# Editing a minibinder against a YbaB/EbfC family protein

The target was a YbaB/EbfC DNA-binding family protein from Actinomycetes.

Target sequence: MVTLRDQRDRIESAKAELAARRATVTSADRMVSVTVDANNAVVGLKFNTSKYRDMHPEQLAHVLVDVLGRARAQMADAAVEVFGPLVDERTDLRAAMAGGGELDAAFAAIWDEAPSDAFGRRRS

Starting binder sequence: LRRLLRTLRRAQRAFQNSDLPEEVKRQAEGLYEQAIEIVEKAMRRAEELAEEGAPPEEIASALSMPDRVAIIVLLFQIRHLRREARAAQ

Predicted starting complex, target first:
């Protein structure tokens, strides 16, 4: 039995948990680690070895872009993990988030079944 | 953010004007109000940041990723509520 107050508390707890999450990804050669917060801001960058000294700048930049991208993807996974219990279909949640956080697109994907328009459902 | 708020309020009104049972409408009203509150708070944060001269990227982050996911979850819960109610009809 879930009341609106209980549901509101679950949402607020999930928001707080995700806001406290960090995602750290380490490069395949373990040279560098990147940490992002829930807003995908970089909050940590650590060189674990000195291998970067022998790298072409372009190669180093490519590795950094790659680990940053993977850290942001891991944060998206964390959002699905934290909020998943509150939805029936975790796949739908991940898909709605994949719109780059654009709520208009997520709203359109979710709410194409608006009451008056949803009767025909498969709007083309 | 203003466009998002208008969309939520329009969807809320459409849900209230539907032929769904009143208990379902009452439950959905609470979910919509929660989503609207999140957006309204983010709009206030954005306005405060703009008045302080914050950079555009900081203003753009006034609706945090956790807030965005929460809104998406609320919309899924509303969709679920509607689907359950129609299946019962």
């Amino acid at each position: 039995m879930v009341t609106l107050r209980d549901q509101r508390d679950r949402i607020e707890s999930a928001k707080a948990e995700l806001a406290a999450r960090r995602a750290t990804v380490t490069s395949a050669d373990r040279m560098v680690s990147v940490t992002v917060d829930a807003n995908n801001a970089v909050v940590g960058l650590k060189f674990n070895t000195s291998k970067y000294r022998d790298m072409h700048p372009e190669q180093l930049a490519h590795v950094l872009v790659d680990v940053l991208g993977r850290a942001r993807a891991q944060m998206a996974d964390a959002a699905v993990e934290v909020f998943g219990p509150l939805v029936d279909e975790r796949t739908d949640l991940r898909a709605a988030m994949a719109g780059g956080g654009e709520l208009d697109a997520a709203f359109a994907a979710i709410w194409d079944e608006a009451p008056s328009d949803a009767f025909g459902r498969r709007r083309s | 953010l203003r466009r998002l708020l208008r969309t939520l309020r329009r969807a809320q009104r459409a849900f209230q004007n539907s032929d769904l049972p009143e208990e379902v409408k009452r439950q959905a009203e609470g979910l919509y109000e929660q989503a609207i509150e999140i957006v309204e708070k983010a709009m206030r944060r954005a306005e405060e940041l703009a008045e302080e001269g914050a950079p555009p990227e900081e203003i753009a982050s006034a609706l945090s990723m956790p807030d965005r996911v929460a809104i998406i979850v609320l919309l899924f819960q509303i969709r679920h509520l509607r689907r359950e109610a129609r299946a019962a009809q």

All structures and outcomes here were predicted by computer, and none was measured in an assay.

## Variant 1: p.Leu8Glu and p.Ile38Trp

Leu8, in binder helix 1, rested against target Phe107, while Ile38, in helix 2, grazed target Lys15. The prediction was that, should both edits be made, recognition of the target would deteriorate. The starting sequence remained the working design.

Glu8 still met Phe107, and Trp38 reached target Ile11 and Lys15. However, binder Glu37 lost its salt bridge to target Arg8, and binder Leu31 and Gln77 let go of target Gln7. The bulky indole may have displaced its neighbours, or a carboxylate may have suited the phenyl ring poorly.

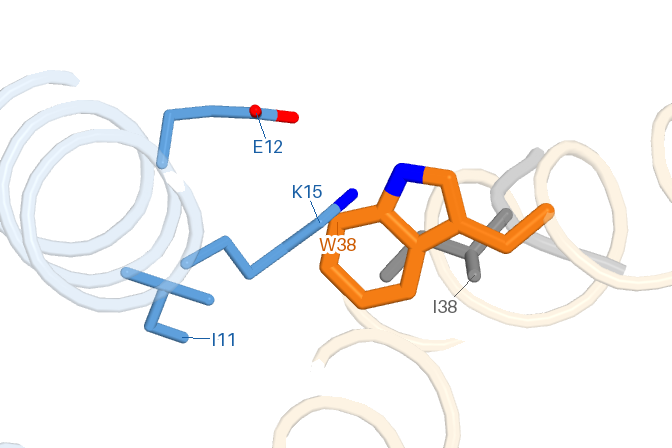
The p.Ile38Trp edit, with the old side chain in gray, the new one in orange, and target Ile11, Glu12 and Lys15 in blue. Here and below, any dashes link polar atoms that lie close in one sampled model; the text goes by what most predictions agree on, which may be fewer bonds.

## Variant 2: p.Gln34Asp and p.Val73Met

Gln34, in binder helix 2, lay against target Arg8. Val73, in helix 4, sat among target Phe83, Leu86, Val87 and Leu93. The model returned severely impaired binding for this pair, and it was discarded.

No reliable pose emerged, so the new contacts were unknown. Methionine may have been too long for the hydrophobic cluster, although the shorter, charged aspartate could also have contributed.

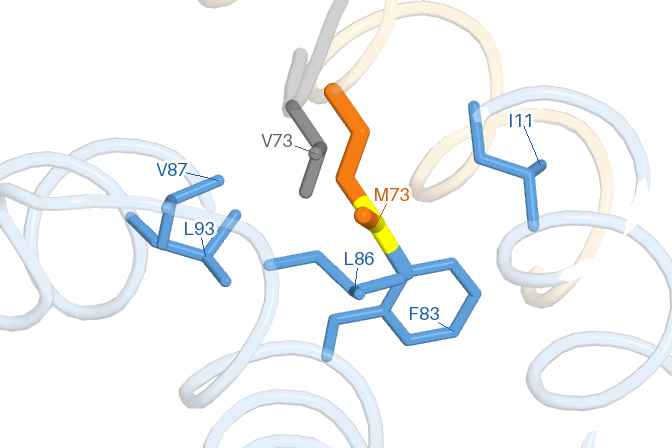
The p.Val73Met edit with target Ile11, Phe83, Leu86, Val87 and Leu93.

## Variant 3: p.Asp67Ile and p.Leu75Asp

In binder helix 4, Asp67 formed a salt bridge with target Lys15, and Leu75 contacted target Phe107 and Ile110. With these edits, predicted binding came out far weaker than for the working design, and neither was kept.

The binder could not be placed with confidence. Removing a charge pair and pressing a carboxylate against hydrophobic side chains were both plausible costs.

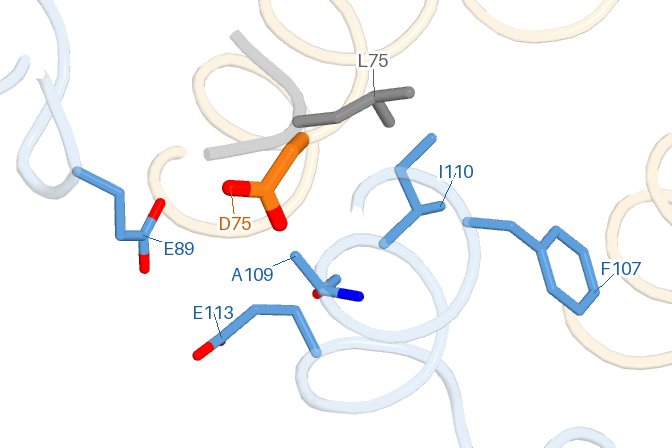
The p.Leu75Asp edit with target Glu89, Phe107, Ala109, Ile110 and Glu113.

## Variant 4: p.Gln34His

Binder Gln34, which leaned on target Arg8, was now changed alone. The edit rendered the binder more potent in its predicted binding, and this variant became the working design.

His34 retained Arg8, added contacts with target Ile11 and Glu12, and hydrogen-bonded to Glu12. A ring offering both a flat surface and a hydrogen-bond donor probably suited this partly polar stretch of target helix. That apparently outweighed the contacts lost between binder Ala11 and target Trp111, and between binder Leu31 and target Gln7.

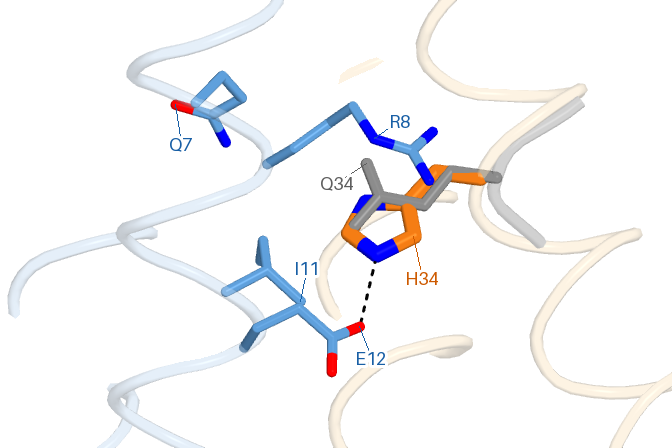
The p.Gln34His edit with target Gln7, Arg8, Ile11 and Glu12.

## Variant 5: p.Arg86Lys

Binder Arg86, near the end of helix 4, had no consistent partner on the target. Should lysine replace it, recognition was expected to continue essentially unaltered, so arginine stayed.

Lys86 touched target Pro115, but this peripheral contact seemed to add little.

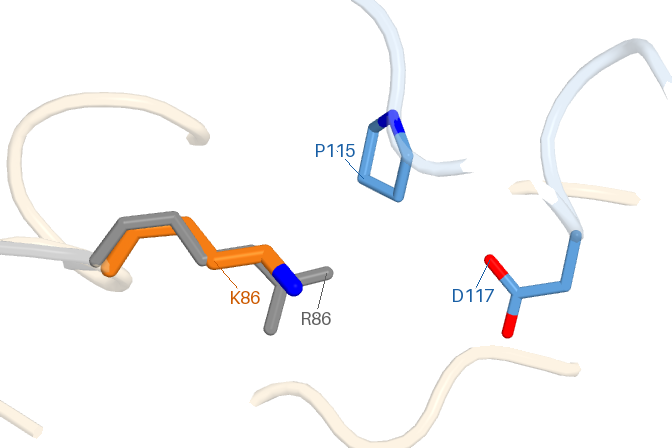
The p.Arg86Lys edit with target Pro115 and Asp117.

## Variant 6: p.Leu63Tyr

Leu63, in the binder loop before helix 4, only brushed target Leu103. Model output for tyrosine was practically unaltered binding, and the edit was set aside.

Tyr63 made the same glancing contact, suggesting that the larger ring found no extra surface to cover. A new hydrogen bond from binder Arg82 to the backbone of target Ile110 brought no evident benefit.

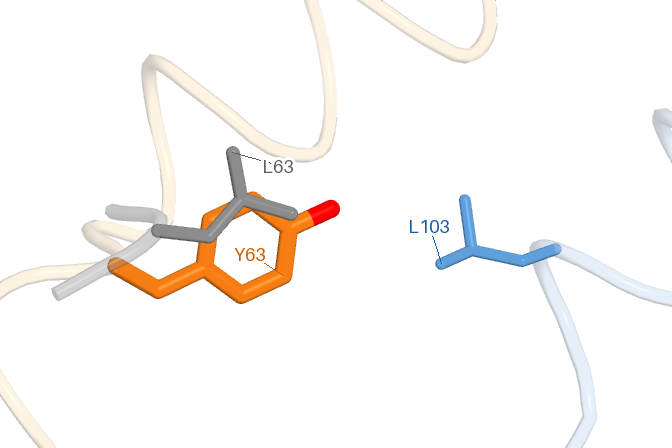
The p.Leu63Tyr edit with target Leu103.

## Variant 7: p.Glu52Ala and p.Arg68Val

Glu52, in binder helix 2, made no lasting target contact, whereas Arg68, in helix 4, lay against target Leu103. With both edits, computed binding came out about equal to that of the working design, which was retained.

Ala52 was likewise unengaged, and Val68 still met Leu103. Valine could presumably supply the nonpolar contact that arginine's hydrocarbon stem had provided.

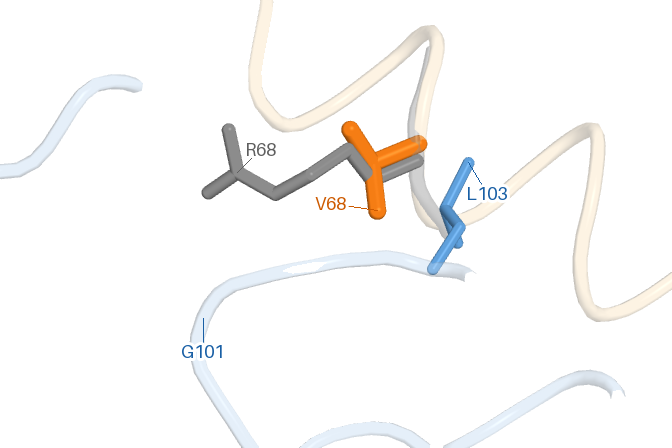
The p.Arg68Val edit with target Gly101 and Leu103.

## Variant 8: p.Leu4Tyr

Leu4, in binder helix 1, contacted target Leu103 and Phe107. Tyrosine left the binder neither more nor less potent in the prediction and was not adopted.

Tyr4 kept both partners, while binder Ile72 traded target Ala96 for Gly101. The site appeared to have room for an aromatic ring without rewarding it.

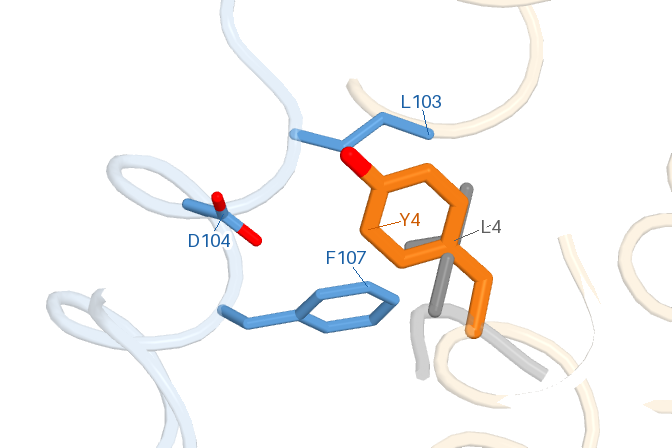
The p.Leu4Tyr edit with target Leu103, Asp104 and Phe107.

## Variant 9: p.Gln77Val

Gln77, in binder helix 4, hydrogen-bonded to target Gln7 and to the backbone of target Leu86. Were valine substituted, recognition was predicted to remain much the same. The working design kept glutamine.

Val77 lost both bonds and only skimmed those residues, while binder Arg82 gained a salt bridge to target Asp117. That gain may have compensated, or the bonds may have offered little over bonding to water.

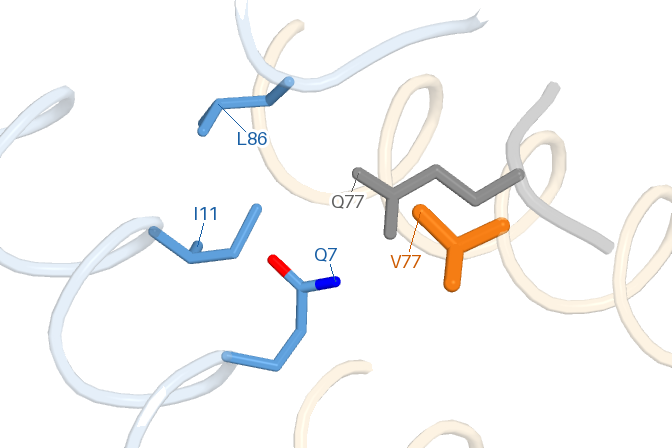
The p.Gln77Val edit with target Gln7, Ile11 and Leu86.

## Variant 10: p.Thr7Ile and p.His34Gln

Thr7, in binder helix 1, touched target Phe107, and binder His34 engaged target Arg8, Ile11 and Glu12. The model indicated impaired binding for the pair, so both edits were dropped.

Ile7 still met Phe107, but Gln34 held only Arg8 and lacked the hydrogen bond to Glu12. Binder Val73 and Phe76 also lost target Ile11 and Ile110, respectively. Given variant 4, removing histidine was the likely cause, and the effect of isoleucine remained unresolved.

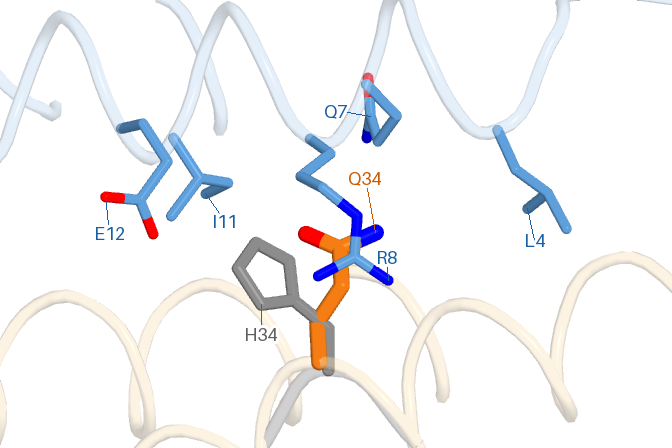
The p.His34Gln edit with target Leu4, Gln7, Arg8, Ile11 and Glu12.

## Variant 11: p.Leu75His and p.Arg79Lys

In binder helix 4, Leu75 rested on target Phe107 and Ile110, while Arg79 formed a salt bridge with target Asp92 and touched Glu113. With these edits, modelled binding came out roughly level with the working design, which stayed unchanged.

His75 kept only Ile110, and Lys79 had no stable partner. Binder Phe76 gained target Thr91 but lost Val87, Asp92 and Leu93. The contacts did not explain why these losses were tolerated.

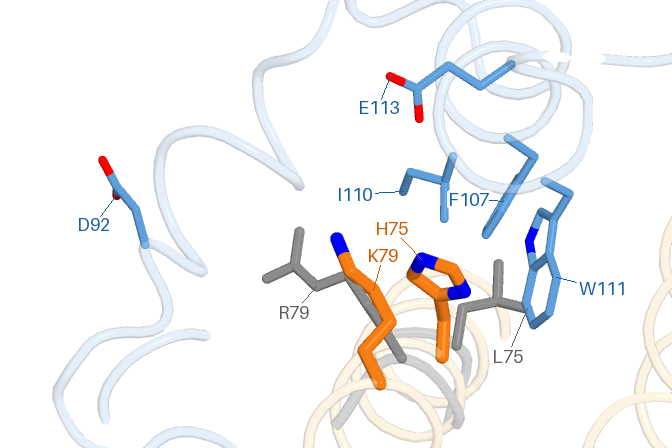
The p.Leu75His and p.Arg79Lys edits with target Asp92, Phe107, Ile110, Trp111 and Glu113.

## Variant 12: p.Ile38Asp and p.Pro66Arg

Binder Ile38 lightly touched target Glu12 and Lys15. Pro66, early in binder helix 4, nestled against target Lys15, Leu18, Ala19 and Ala38. The edits rendered the binder far less potent in the prediction and were rejected.

Asp38 formed a salt bridge with Lys15 but sat near the like charge of Glu12. Arg66 kept only Ala19, and binder Met65 lost target Leu18 and its backbone hydrogen bond to target Asn39, though it now rested against that residue. Repulsion, loss of proline's compact fit, or both could have been responsible.

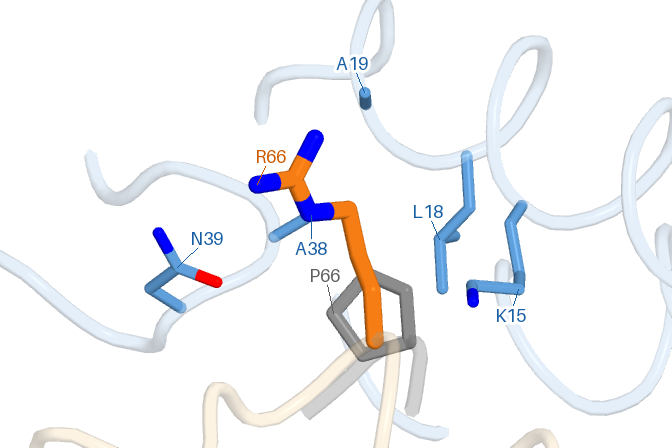
The p.Pro66Arg edit with target Lys15, Leu18, Ala19, Ala38 and Asn39.

## Variant 13: p.Ala14Arg and p.Met65Arg

Ala14, in binder helix 1, grazed target Asp117 and Ala118. Met65, in helix 4, contacted target Leu18, Ala38 and Met75 and made a backbone hydrogen bond to Asn39. Should both become arginine, recognition was predicted to improve, and both edits entered the working design.

Arg14 found no regular partner. Arg65 kept the backbone bond and lay against Ala38 and Asn39, while binder Leu4 lost target Phe107. These contacts did not account for the gain, though added positive charge may have complemented the target's many acidic residues.

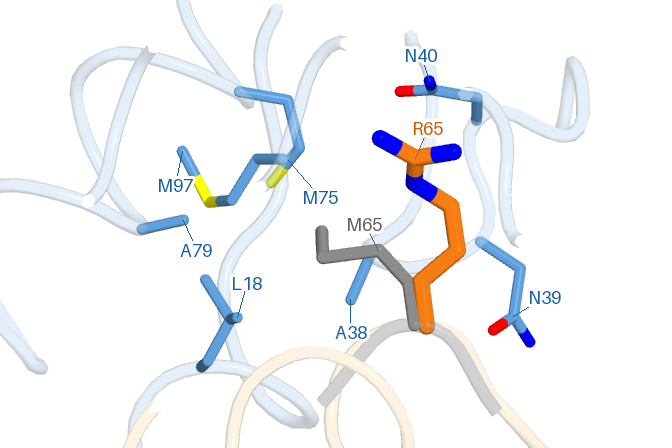
The p.Met65Arg edit with target Leu18, Ala38, Asn39, Asn40, Met75, Ala79 and Met97.

## Variant 14: p.Glu23Asp and p.Arg79Ala

Glu23, in binder helix 2, had no persistent target contact. Binder Arg79 paired with target Asp92 and touched Ile110 and Glu113. Model output showed essentially unaltered binding, and neither edit was carried forward.

Asp23 remained unengaged, and Ala79 touched target Ala109. As in variant 11, the salt bridge to Asp92 appeared dispensable, perhaps because water could solvate the charges about as well.

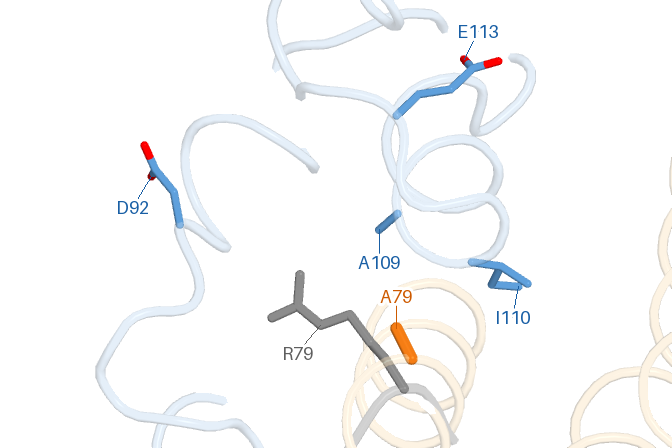
The p.Arg79Ala edit with target Asp92, Ala109, Ile110 and Glu113.

## Variant 15: p.Arg65Met and p.Ile72Gln

In binder helix 4, Arg65 lay along target Ala38 and Asn39, and Ile72 contacted target Ala96 and Leu103. With these edits, predicted binding came out weaker than for the working design, so Arg65 and Ile72 stayed.

Met65 regained target Leu18. Gln72 kept both partners and hydrogen-bonded to the backbone of target Glu102, while binder Phe76 lost target Ile110. Placing an amide on a nonpolar patch may have cost more than the bond returned, but losing arginine could also have mattered.

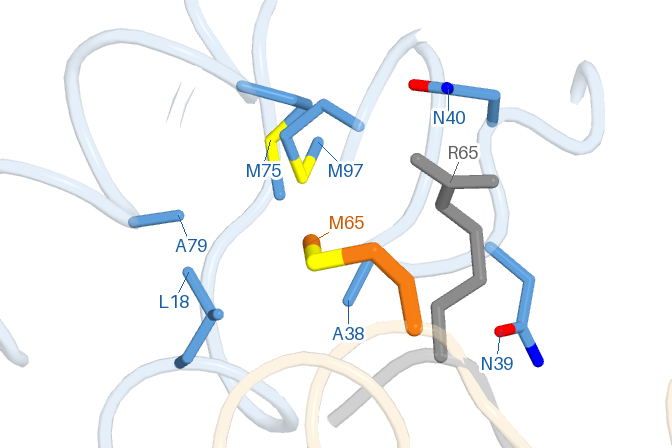
The p.Arg65Met edit with target Leu18, Ala38, Asn39, Asn40, Met75, Ala79 and Met97.

## Variant 16: p.Leu4Val and p.Ala70Asn

Binder Leu4 touched target Leu103, and Ala70, in binder helix 4, fitted against target Lys15 and Phe83. The pair made the binder much less potent in the model and was abandoned.

Val4 contacted target Leu103 and Phe107. Asn70 kept Lys15 but left Phe83, reaching target Ile11 and hydrogen-bonding to Glu12. Despite some gains elsewhere, binder Val73 lost target Ile11 and Leu86, and binder Ile72 lost target Ala96. The larger, polar asparagine may have disturbed the helix's seating, although it was not tested alone.

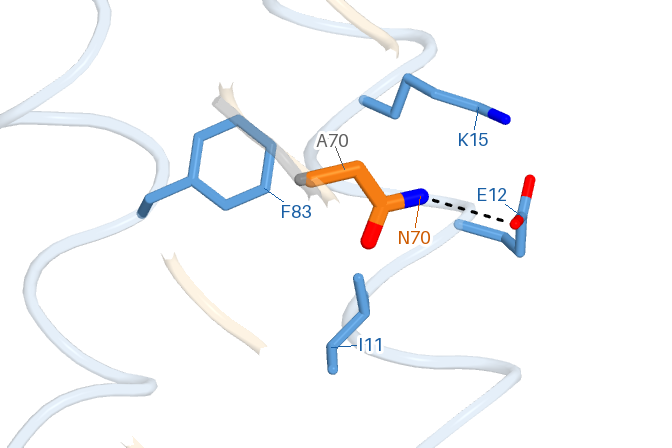
The p.Ala70Asn edit with target Ile11, Glu12, Lys15 and Phe83.

## Variant 17: p.Tyr32Phe and p.Val69Ile

Tyr32, in binder helix 2, just reached target Trp111, and Val69, in helix 4, contacted target Phe83 and Met97. Were both edits made, recognition was expected to improve, and they joined the working design.

Phe32 brushed target Ile110, Ile69 kept valine's partners, and the pose shifted. Binder Arg3 reached target Glu102, binder Arg14 formed a salt bridge with target Glu113, and binder Leu4 moved from target Leu103 to Phe107. Binder Val73 and Phe76 lost target Leu93 and Ile110, respectively. Removing a hydroxyl and adding a carbon may have let the binder settle more favorably, though neither edit could be credited separately.

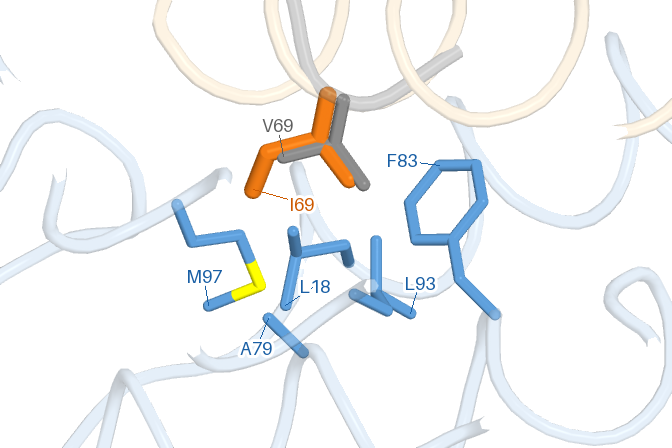
The p.Val69Ile edit with target Leu18, Ala79, Phe83, Leu93 and Met97.

## The final design

The best design carried p.Ala14Arg, p.Tyr32Phe, p.Gln34His, p.Met65Arg and p.Val69Ile. Its interface was modelled with confidence, and its predicted binding was far better than at the start.

Final binder sequence: LRRLLRTLRRAQRRFQNSDLPEEVKRQAEGLFEHAIEIVEKAMRRAEELAEEGAPPEEIASALSRPDRIAIIVLLFQIRHLRREARAAQ

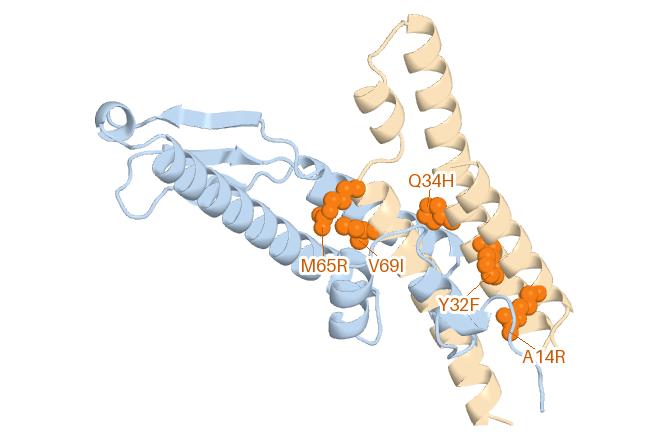
The final complex, with the target in pale blue, the binder in pale orange, and side chains that differ from the start as orange spheres.

## What the predictions favored

Binder helix 4 carried most of the interface. The favored designs had compact Pro66 against target Leu18, Ala19 and Ala38, and small Ala70 against target Lys15 and Phe83. Hydrophobic binder Ile69, Ile72, Val73, Leu75 and Phe76 covered the target's nonpolar residues from Phe83 to Ile110, while helix 1 added contacts with target Phe107 and Trp111.

Around this core, the predictions favored histidine at binder position 34, the only gain traced to a single edit. Arginines at binder positions 14 and 65 were favored as a pair, as were Phe32 and Ile69. Acidic binder Glu37 and Asp67 remained matched to target Arg8 and Lys15. Binder positions 63, 68, 77, 79 and 86 tolerated the replacements tried.

The predictions disfavored variants that put acidic residues against target Phe107, enlarged binder positions 66, 70 or 73, made position 72 polar, or replaced Ile38 with tryptophan or aspartate. Each warning came from paired edits and was therefore tentative. Across these variants, a new hydrogen bond or salt bridge did not by itself signal better predicted binding, particularly when the nonpolar fit of helix 4 suffered.